# Reading a minibinder's interface with an anti-sigma factor antagonist

The target is an anti-sigma factor antagonist from Pseudonocardiaceae, or possibly one domain of it. Its site is a largely helical surface, rich in leucine and bordered by loops and arginines.

Target sequence: MKVRTDDRPDAVVLGVDGEIDGLTAPRLRAAIDAAYEQLDGRPLVVDLTDVTFLGSPGLQVLLDSAREAVHHRGFETLRIVVDHTRPVVRPIELTGLDAVLTLFHSVTDALDG

Starting minibinder, 66 residues: MLELRILVEKRGDRYRLDMAYQDPDRLFEEGSFKILYQGPDVKSEEELLRIIKENTKKFLEEARKQ

A model of the two together, with the target as the first chain:
Amino acid sequence: MKVRTDDRPDAVVLGVDGEIDGLTAPRLRAAIDAAYEQLDGRPLVVDLTDVTFLGSPGLQVLLDSAREAVHHRGFETLRIVVDHTRPVVRPIELTGLDAVLTLFHSVTDALDG
Amino acid sequence: MLELRILVEKRGDRYRLDMAYQDPDRLFEEGSFKILYQGPDVKSEEELLRIIKENTKKFLEEARKQ
């Protein structure tokens, strides 16, 4: 799993690629936590379009991050990019997290948000 | 109230199975969801039904704890 940070004038964008499971979820959590501390009023966009597997630990990271946004930062702060043709959409929908995550289909859409 | 979701897709001579439950009344809470099965692909109908049965039993046990 790799996480790339793009610190833009209009957002902080985290590009994630690979598998998010019990071994790699802590790294994603650390990247999101670090990004939250550098937002300066910008949204955080987490781009999952290159994620090939999303297990329970990764879903928990996304839920915890959404809870942080809702309770402490503004509910629209966290924006998640998924591609409906990729495997990550299925576990998000199966667990009902699509009701609490703000989902977009491209980084461009998430930035216009 | 816990909700069980099952998705099955026939993929040639095998099956993709995903099973999870979640509580739509507690979405932001710890333990609000659980993945019961997320691969690997299942190679026969007999094994598919066995996995679905076993994981539905786990869901029913959890649902009784309400």
């Amino acid at each position: 799993m790799k996480v790339r940070t793009d610190d833009r004038p209009d957002a902080v964008v985290l590009g994630v690629d690979g598998e998010i499971d019990g071994l790699t979820a802590p790294r994603l959590r650390a990247a999101i936590d670090a990004a939250y501390e550098q937002l300066d009023g910008r949204p955080l966009v987490v781009d999952l379009t290159d994620v090939t597997f999303l297990g329970s630990p990764g879903l928990q990271v996304l839920l915890d991050s959404a809870r942080e946004a809702v309770h402490h930062r503004g509910f629209e702060t966290l924006r998640i990019v998924v591609d409906h043709t990729r495997p990550v959409v299925r576990p998000i929908e199966l667990t009902g997290l699509d009701a609490v995550l703000t989902l977009f289909h491209s980084v461009t859409d998430a930035l216009d948000g | 109230m816990l909700e069980l979701r099952i998705l099955v897709e026939k993929r040639g001579d095998r099956y993709r199975l995903d099973m999870a439950y979640q509580d739509p009344d507690r979405l932001f809470e710890e333990g609000s969801f659980k993945i019961l099965y997320q691969g690997p692909d299942v190679k026969s109908e007999e094994e598919l039904l066995r996995i679905i049965k076993e994981n539905t039993k786990k869901f029913l046990e959890e649902a009784r704890k309400q």

Every structure and binding outcome here comes from computation, and none has been measured.

At the start, the binder's first two strands face target R90, L94 and T95, and the following loop reaches target R67 and V100. The third strand lies against target L59, L63 and L97, and binder Q38, just beyond it, meets target F53 and L54. Changes are always to the binder, and each design is made from the incumbent, the best design so far.

## The strands and the loop beyond them

Problem: Does predicted binding survive R16->A, A20->K and F33->D intact?

Solution: No, it weakens sharply, and no reliable pose emerges. In the incumbent, F33 sits among target L59, L63, T95 and L97, while A20 rests on target L94. Putting charges on these mostly oily surfaces probably outweighs any relief from removing R16, a positive charge beside target R90. The three effects cannot be separated.

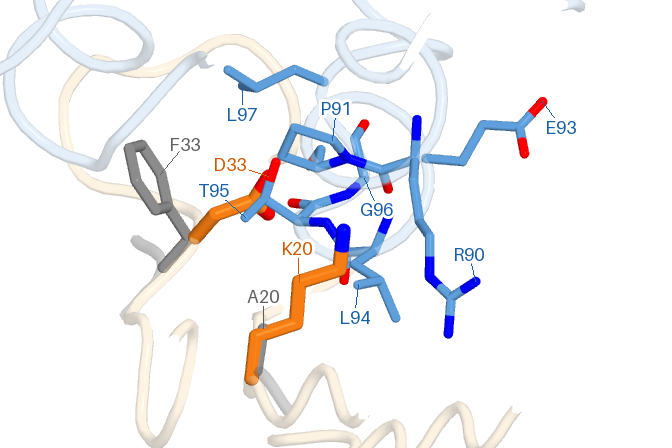
F33->D and A20->K are overlaid on the earlier pose near target L94, T95 and L97, with old side chains gray, new ones orange and target residues blue. Each close-up shows one of several predicted models, with close polar atoms joined by dashes; the text goes by what most predictions agree on, which may be fewer bonds.

Problem: Is Q38->I a predicted upgrade?

Solution: No, a downgrade. Q38 lies against target F53 and hydrogen-bonds to the backbone of target L54. The variant cannot be placed with confidence, but an isoleucine side chain cannot make that bond, which suggests that the amide matters.

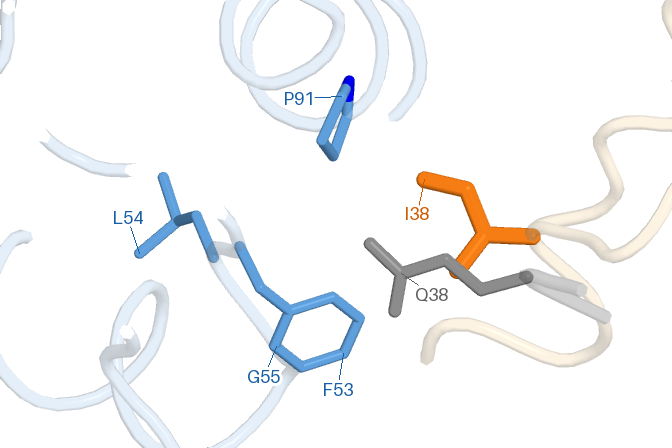
Q38->I is shown beside target F53, L54 and P91.

Problem: Is the variant with Q22->N and I35->V expected to bind less well than the incumbent?

Solution: No, it is expected to bind better, and it becomes the incumbent. Each side chain loses one carbon. Binder position 22 keeps target T95 and lets go of G96, while position 35 trades target L59 and T95 for S56. Smaller residues may let the strands settle more comfortably, though either change could be responsible.

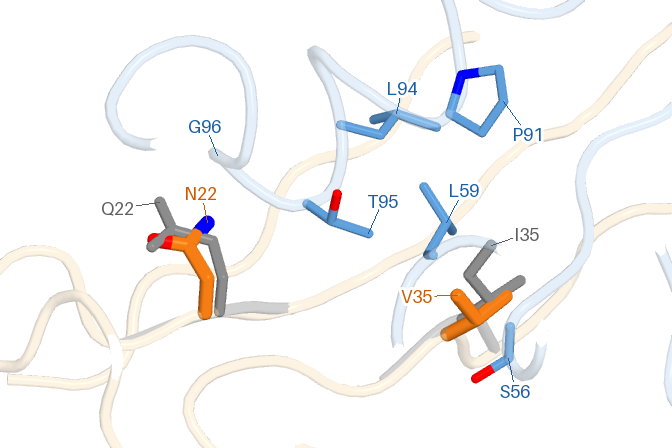
I35->V and Q22->N appear with target S56, L59, T95 and G96.

Problem: Could you say whether, after N22->P and V35->I, the binder is predicted to attach better?

Solution: No, it is predicted to attach far less well, with no dependable pose. N22 touches target T95 from within a strand, where proline, lacking a backbone NH, could disrupt pairing. The extra bulk at binder position 35, beside target S56, may also contribute.

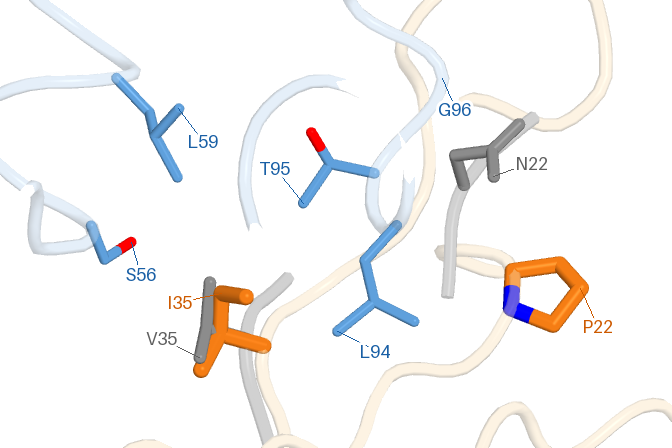
V35->I and N22->P appear with target S56, L59 and T95.

Problem: What is the computed binding outcome of N22->M?

Solution: An improvement, and M22 is carried forward. Both residues rest against target T95. Flexible, nonpolar methionine may fit the threonine's methyl group better, although the unchanged contact does not itself explain the gain.

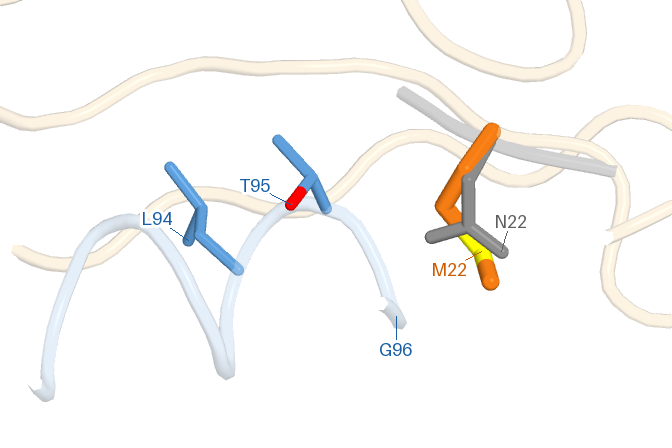
N22->M is shown beside target L94, T95 and G96.

Problem: Do E9->D, A20->D and F33->I cost us anything in predicted binding?

Solution: Yes, a great deal, and the pose becomes uncertain. Shortening E9 may strain its salt bridge with target R90. D20 brings charge to a position facing target L94, and I33 offers less surface than the ring it replaces among the target's leucines. Any of these could hurt.

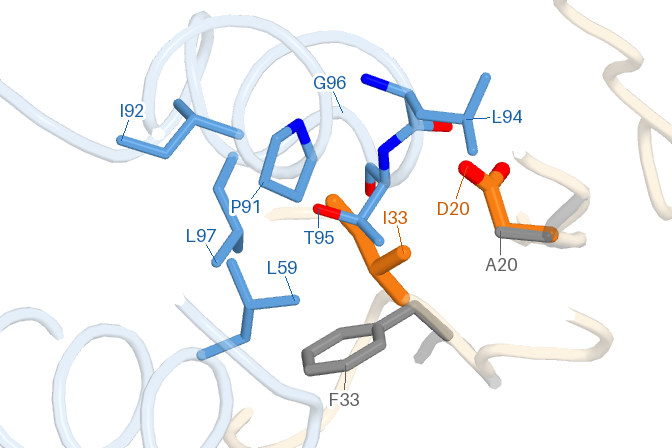
F33->I and A20->D are overlaid on the earlier pose near target L59, L94 and L97.

Problem: Does predicted binding survive R5->K, D18->N, M22->N and K34->G intact?

Solution: Yes, and it improves, so all four enter the incumbent. K5 stays on target L94 but lacks arginine's hydrogen bond to the backbone of target E93. N18 stays on target R90 without the salt bridge. N22 now hydrogen-bonds to the backbone of target T95, and G34 grazes target S56 and T95, where lysine has no lasting contact.

Elsewhere, binder V35 gains a backbone hydrogen bond to target S56, Q38 adds packing against target L54, and F28 exchanges target A66 for L63. Binder L7 leaves target L94, and R16 no longer holds its charge near target R90. The sheet seems to reseat itself, which could explain why asparagine serves here despite trailing methionine earlier. No single change can claim the gain.

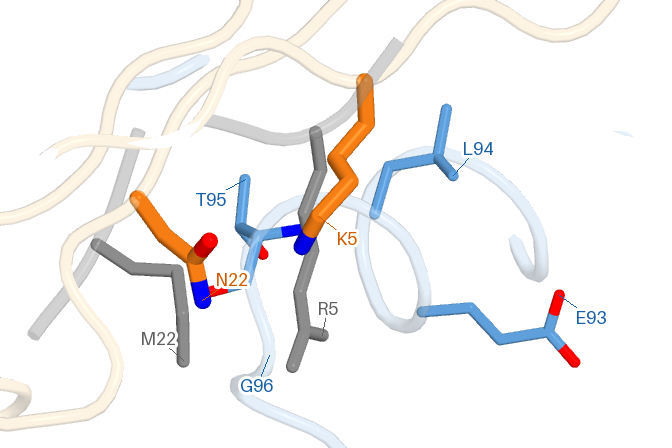
M22->N and R5->K appear with target E93, L94 and T95.

## The third strand and its neighbours

Problem: Is the combination K5->R, R11->E, V35->I and P40->A a predicted upgrade?

Solution: No, a large downgrade. I35 keeps the backbone bond to target S56 and adds target G55, L59 and P91. R5 adds a hydrogen bond to the backbone of target L94, which binder L7 also touches again. Binder positions 11 and 40 make no stable contact before or after, and Q38 loses its packing against target L54. Isoleucine may nudge that loop aside, but the contacts explain the drop poorly. More contacts need not mean a better fit.

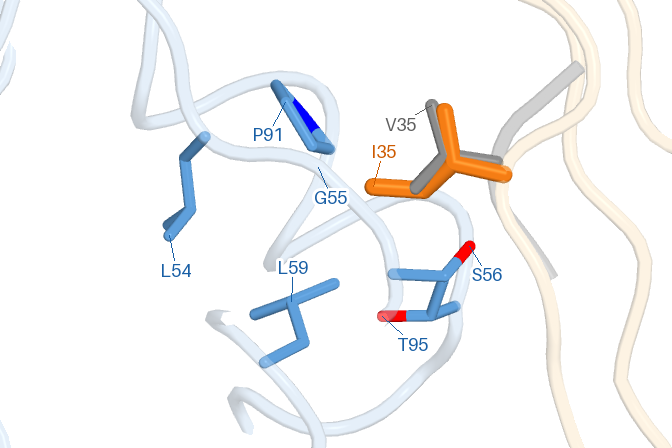
V35->I is shown among target G55, S56, L59 and P91.

Problem: Is the variant with K5->F, V35->I and Q38->K expected to bind less well than the incumbent?

Solution: Yes, far less well in the prediction, which finds no trustworthy pose. Q38 fits against target F53, L54 and P91 while bonding to the target backbone, and charged lysine may suit that niche badly. V35 again grows beside target S56, and a ring replaces K5 at target L94, so the cause remains open.

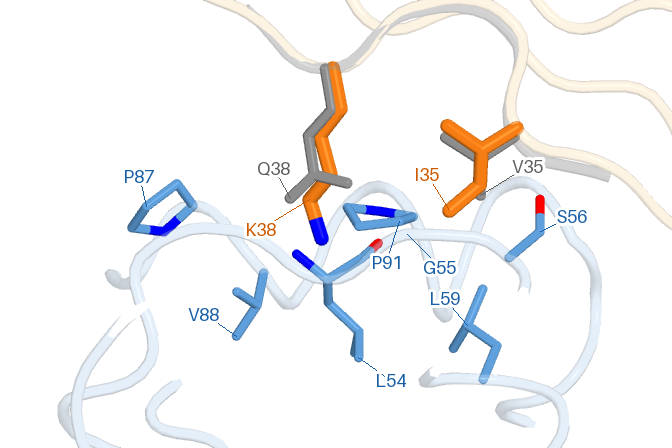
Q38->K and V35->I are overlaid on the earlier pose near target L54, S56 and P91.

Problem: Could you say whether, after E9->P, N18->I, A20->E and V35->Y, the binder is predicted to attach better?

Solution: No, predicted attachment is much poorer, and its placement is unclear. E9 and N18 both meet target R90, and their replacements remove polar partners for it while putting proline in a strand. E20 would bring charge to target L94, and Y35 may be too large to preserve the backbone bond to target S56.

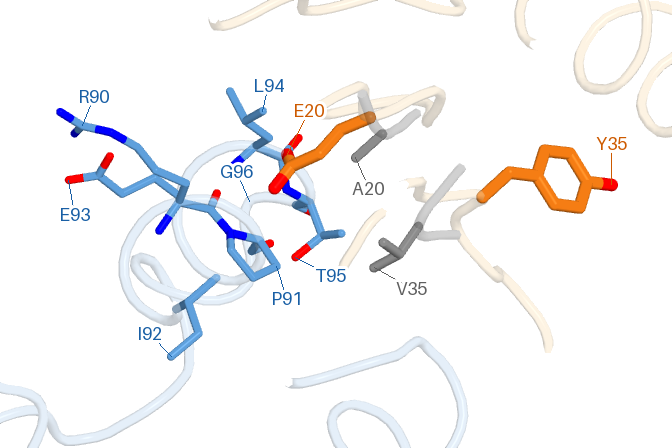
V35->Y and A20->E are overlaid on the earlier pose near target P91, L94 and T95.

Problem: What is the computed binding outcome of M19->L, L27->K and F33->N?

Solution: A large reduction, without a credible pose. In the incumbent, F33 spans target L59, Q60, L63, T95 and L97, L27 covers target G96 and V100, and M19 only brushes target L94. Making two hydrophobic contacts polar is the likeliest cause, though neither is tested alone.

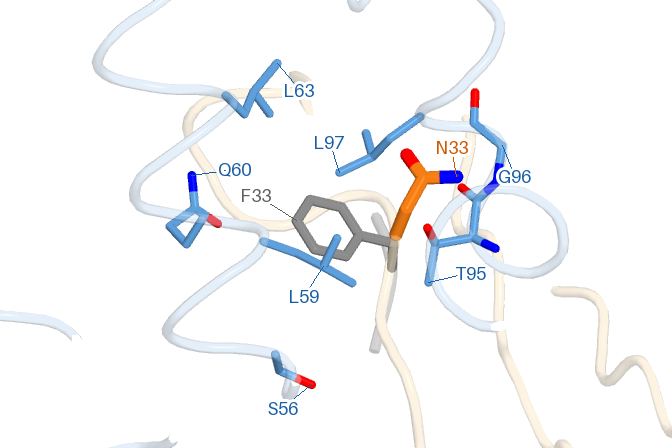
F33->N is overlaid on the earlier pose among target L59, L63, T95 and L97.

## The flanking loops and the supporting helix

Problem: Do N18->Q, A20->I, F28->M and Q38->M cost us anything in predicted binding?

Solution: Yes, much is lost, and the model settles on no firm pose. M38 cannot reproduce glutamine's bond to the backbone of target L54, and M28 removes the ring lying against target L63, R67 and V100. The larger Q18 and I20 might also crowd target R90 and L94.

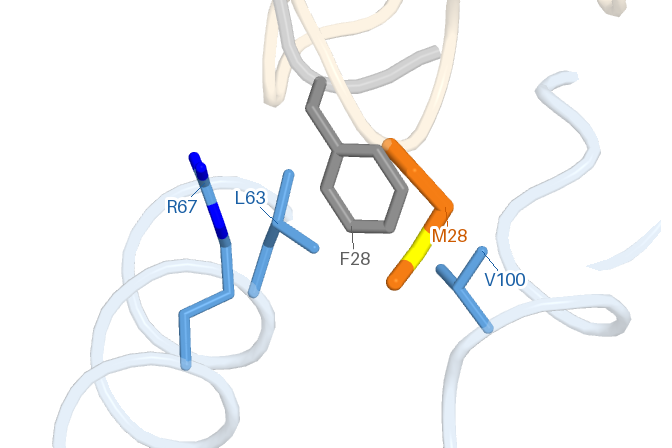
F28->M is overlaid on the earlier pose near target L63, R67 and V100.

Problem: Does predicted binding survive L7->F, F28->M and Q38->E intact?

Solution: No, it weakens greatly. E38 keeps target F53 but loses L54 and P91, bonding instead to the backbone of target S56. M28 retains target R67 and V100 and gains a backbone bond to that arginine, yet leaves target L63. F7 reaches target L94 as well as R90, and V35 adds packing on target S56, but binder E9 loses its salt bridge to target R90. Apparently the new contacts do not repay those lost.

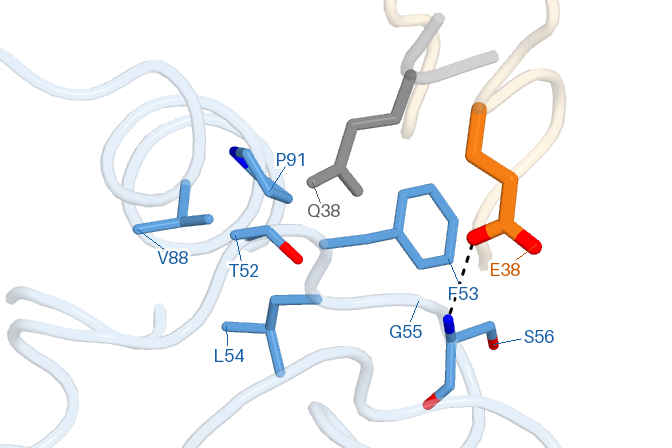
Q38->E is shown with target F53, L54, S56 and P91.

Problem: Is L49->F a predicted upgrade?

Solution: No, more of a sidegrade, and the incumbent keeps L49. This position lies in the binder's helix, and neither side chain makes sustained contact with the target, which fits the lack of a clear shift.

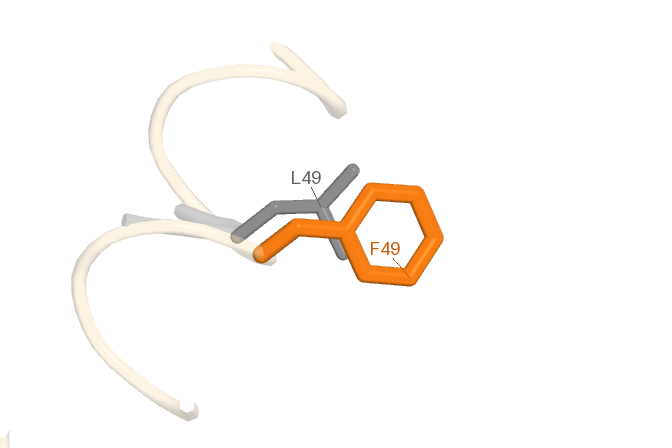
L49->F is shown with no target residue close enough to draw.

Problem: Is the variant with E9->M and L27->R expected to bind less well than the incumbent?

Solution: Yes, expected binding is far weaker, and the pose is unresolved. Methionine cannot replace E9's salt bridge to target R90, and arginine puts a charge where L27 covers target G96 and V100. Either mismatch, or both, could account for the loss.

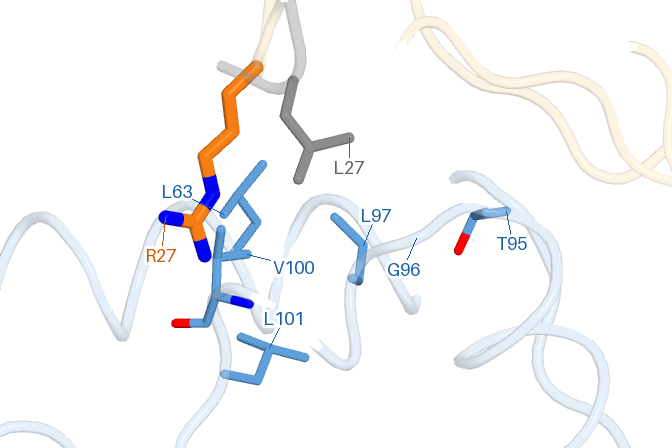
L27->R is overlaid on the earlier pose near target G96 and V100.

Problem: Could you say whether, after R11->E, L27->I and L60->F, the binder is predicted to attach better?

Solution: Yes, it is predicted to attach better, and all three changes are kept. I27 remains a hydrophobic partner for target V100 while releasing G96, and binder V35 gains contact with target G55. Binder positions 11, in the first strand, and 60, in the helix, have no persistent target contact before or after. They may act indirectly, and the contacts do not single out a cause.

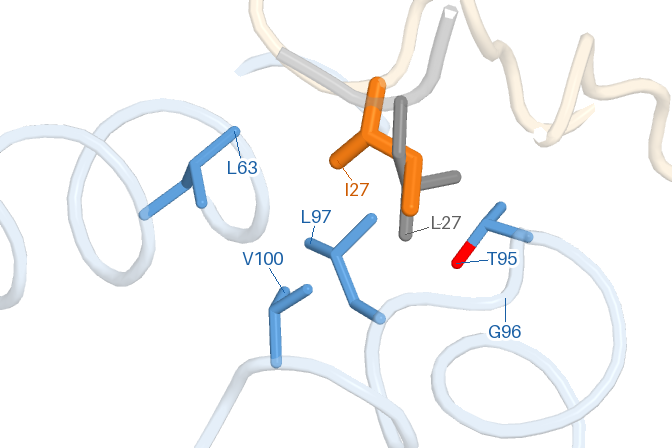
L27->I is shown with target G96, L97 and V100.

## The whole interface

This incumbent is the best design overall, with a confidently modelled interface and far better predicted binding than the start. It carries R5->K, R11->E, D18->N, Q22->N, L27->I, K34->G, I35->V and L60->F.

Final sequence: MLELKILVEKEGDRYRLNMAYNDPDRIFEEGSFGVLYQGPDVKSEEELLRIIKENTKKFFEEARKQ

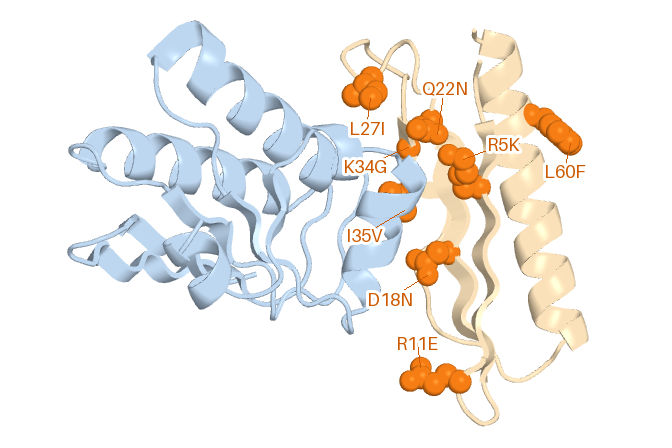
The final complex shows the target in pale blue and the binder in pale orange, with side chains that differ from the start as orange spheres.

What does this target want? Most changes come in groups, so the answer is partly inference. The predictions favor a hydrophobic centre: aromatic F33 against target L59, L63 and L97, aromatic F28 against target L63 and R67, an aliphatic residue at binder position 27 against target V100, and small A20 against target L94.

Around that centre, they favor well-placed polar contacts. Binder E9 pairs with target R90, Q38 bonds to the backbone of target L54, and compact V35, next to G34, makes a backbone bond to target S56. At binder position 22, both methionine and asparagine can serve against target T95, depending on the surrounding sequence.

The predictions disfavor designs that put charge at binder positions 20, 27 or 33, place proline in a strand, enlarge V35, remove either aromatic ring, or replace E9 or Q38.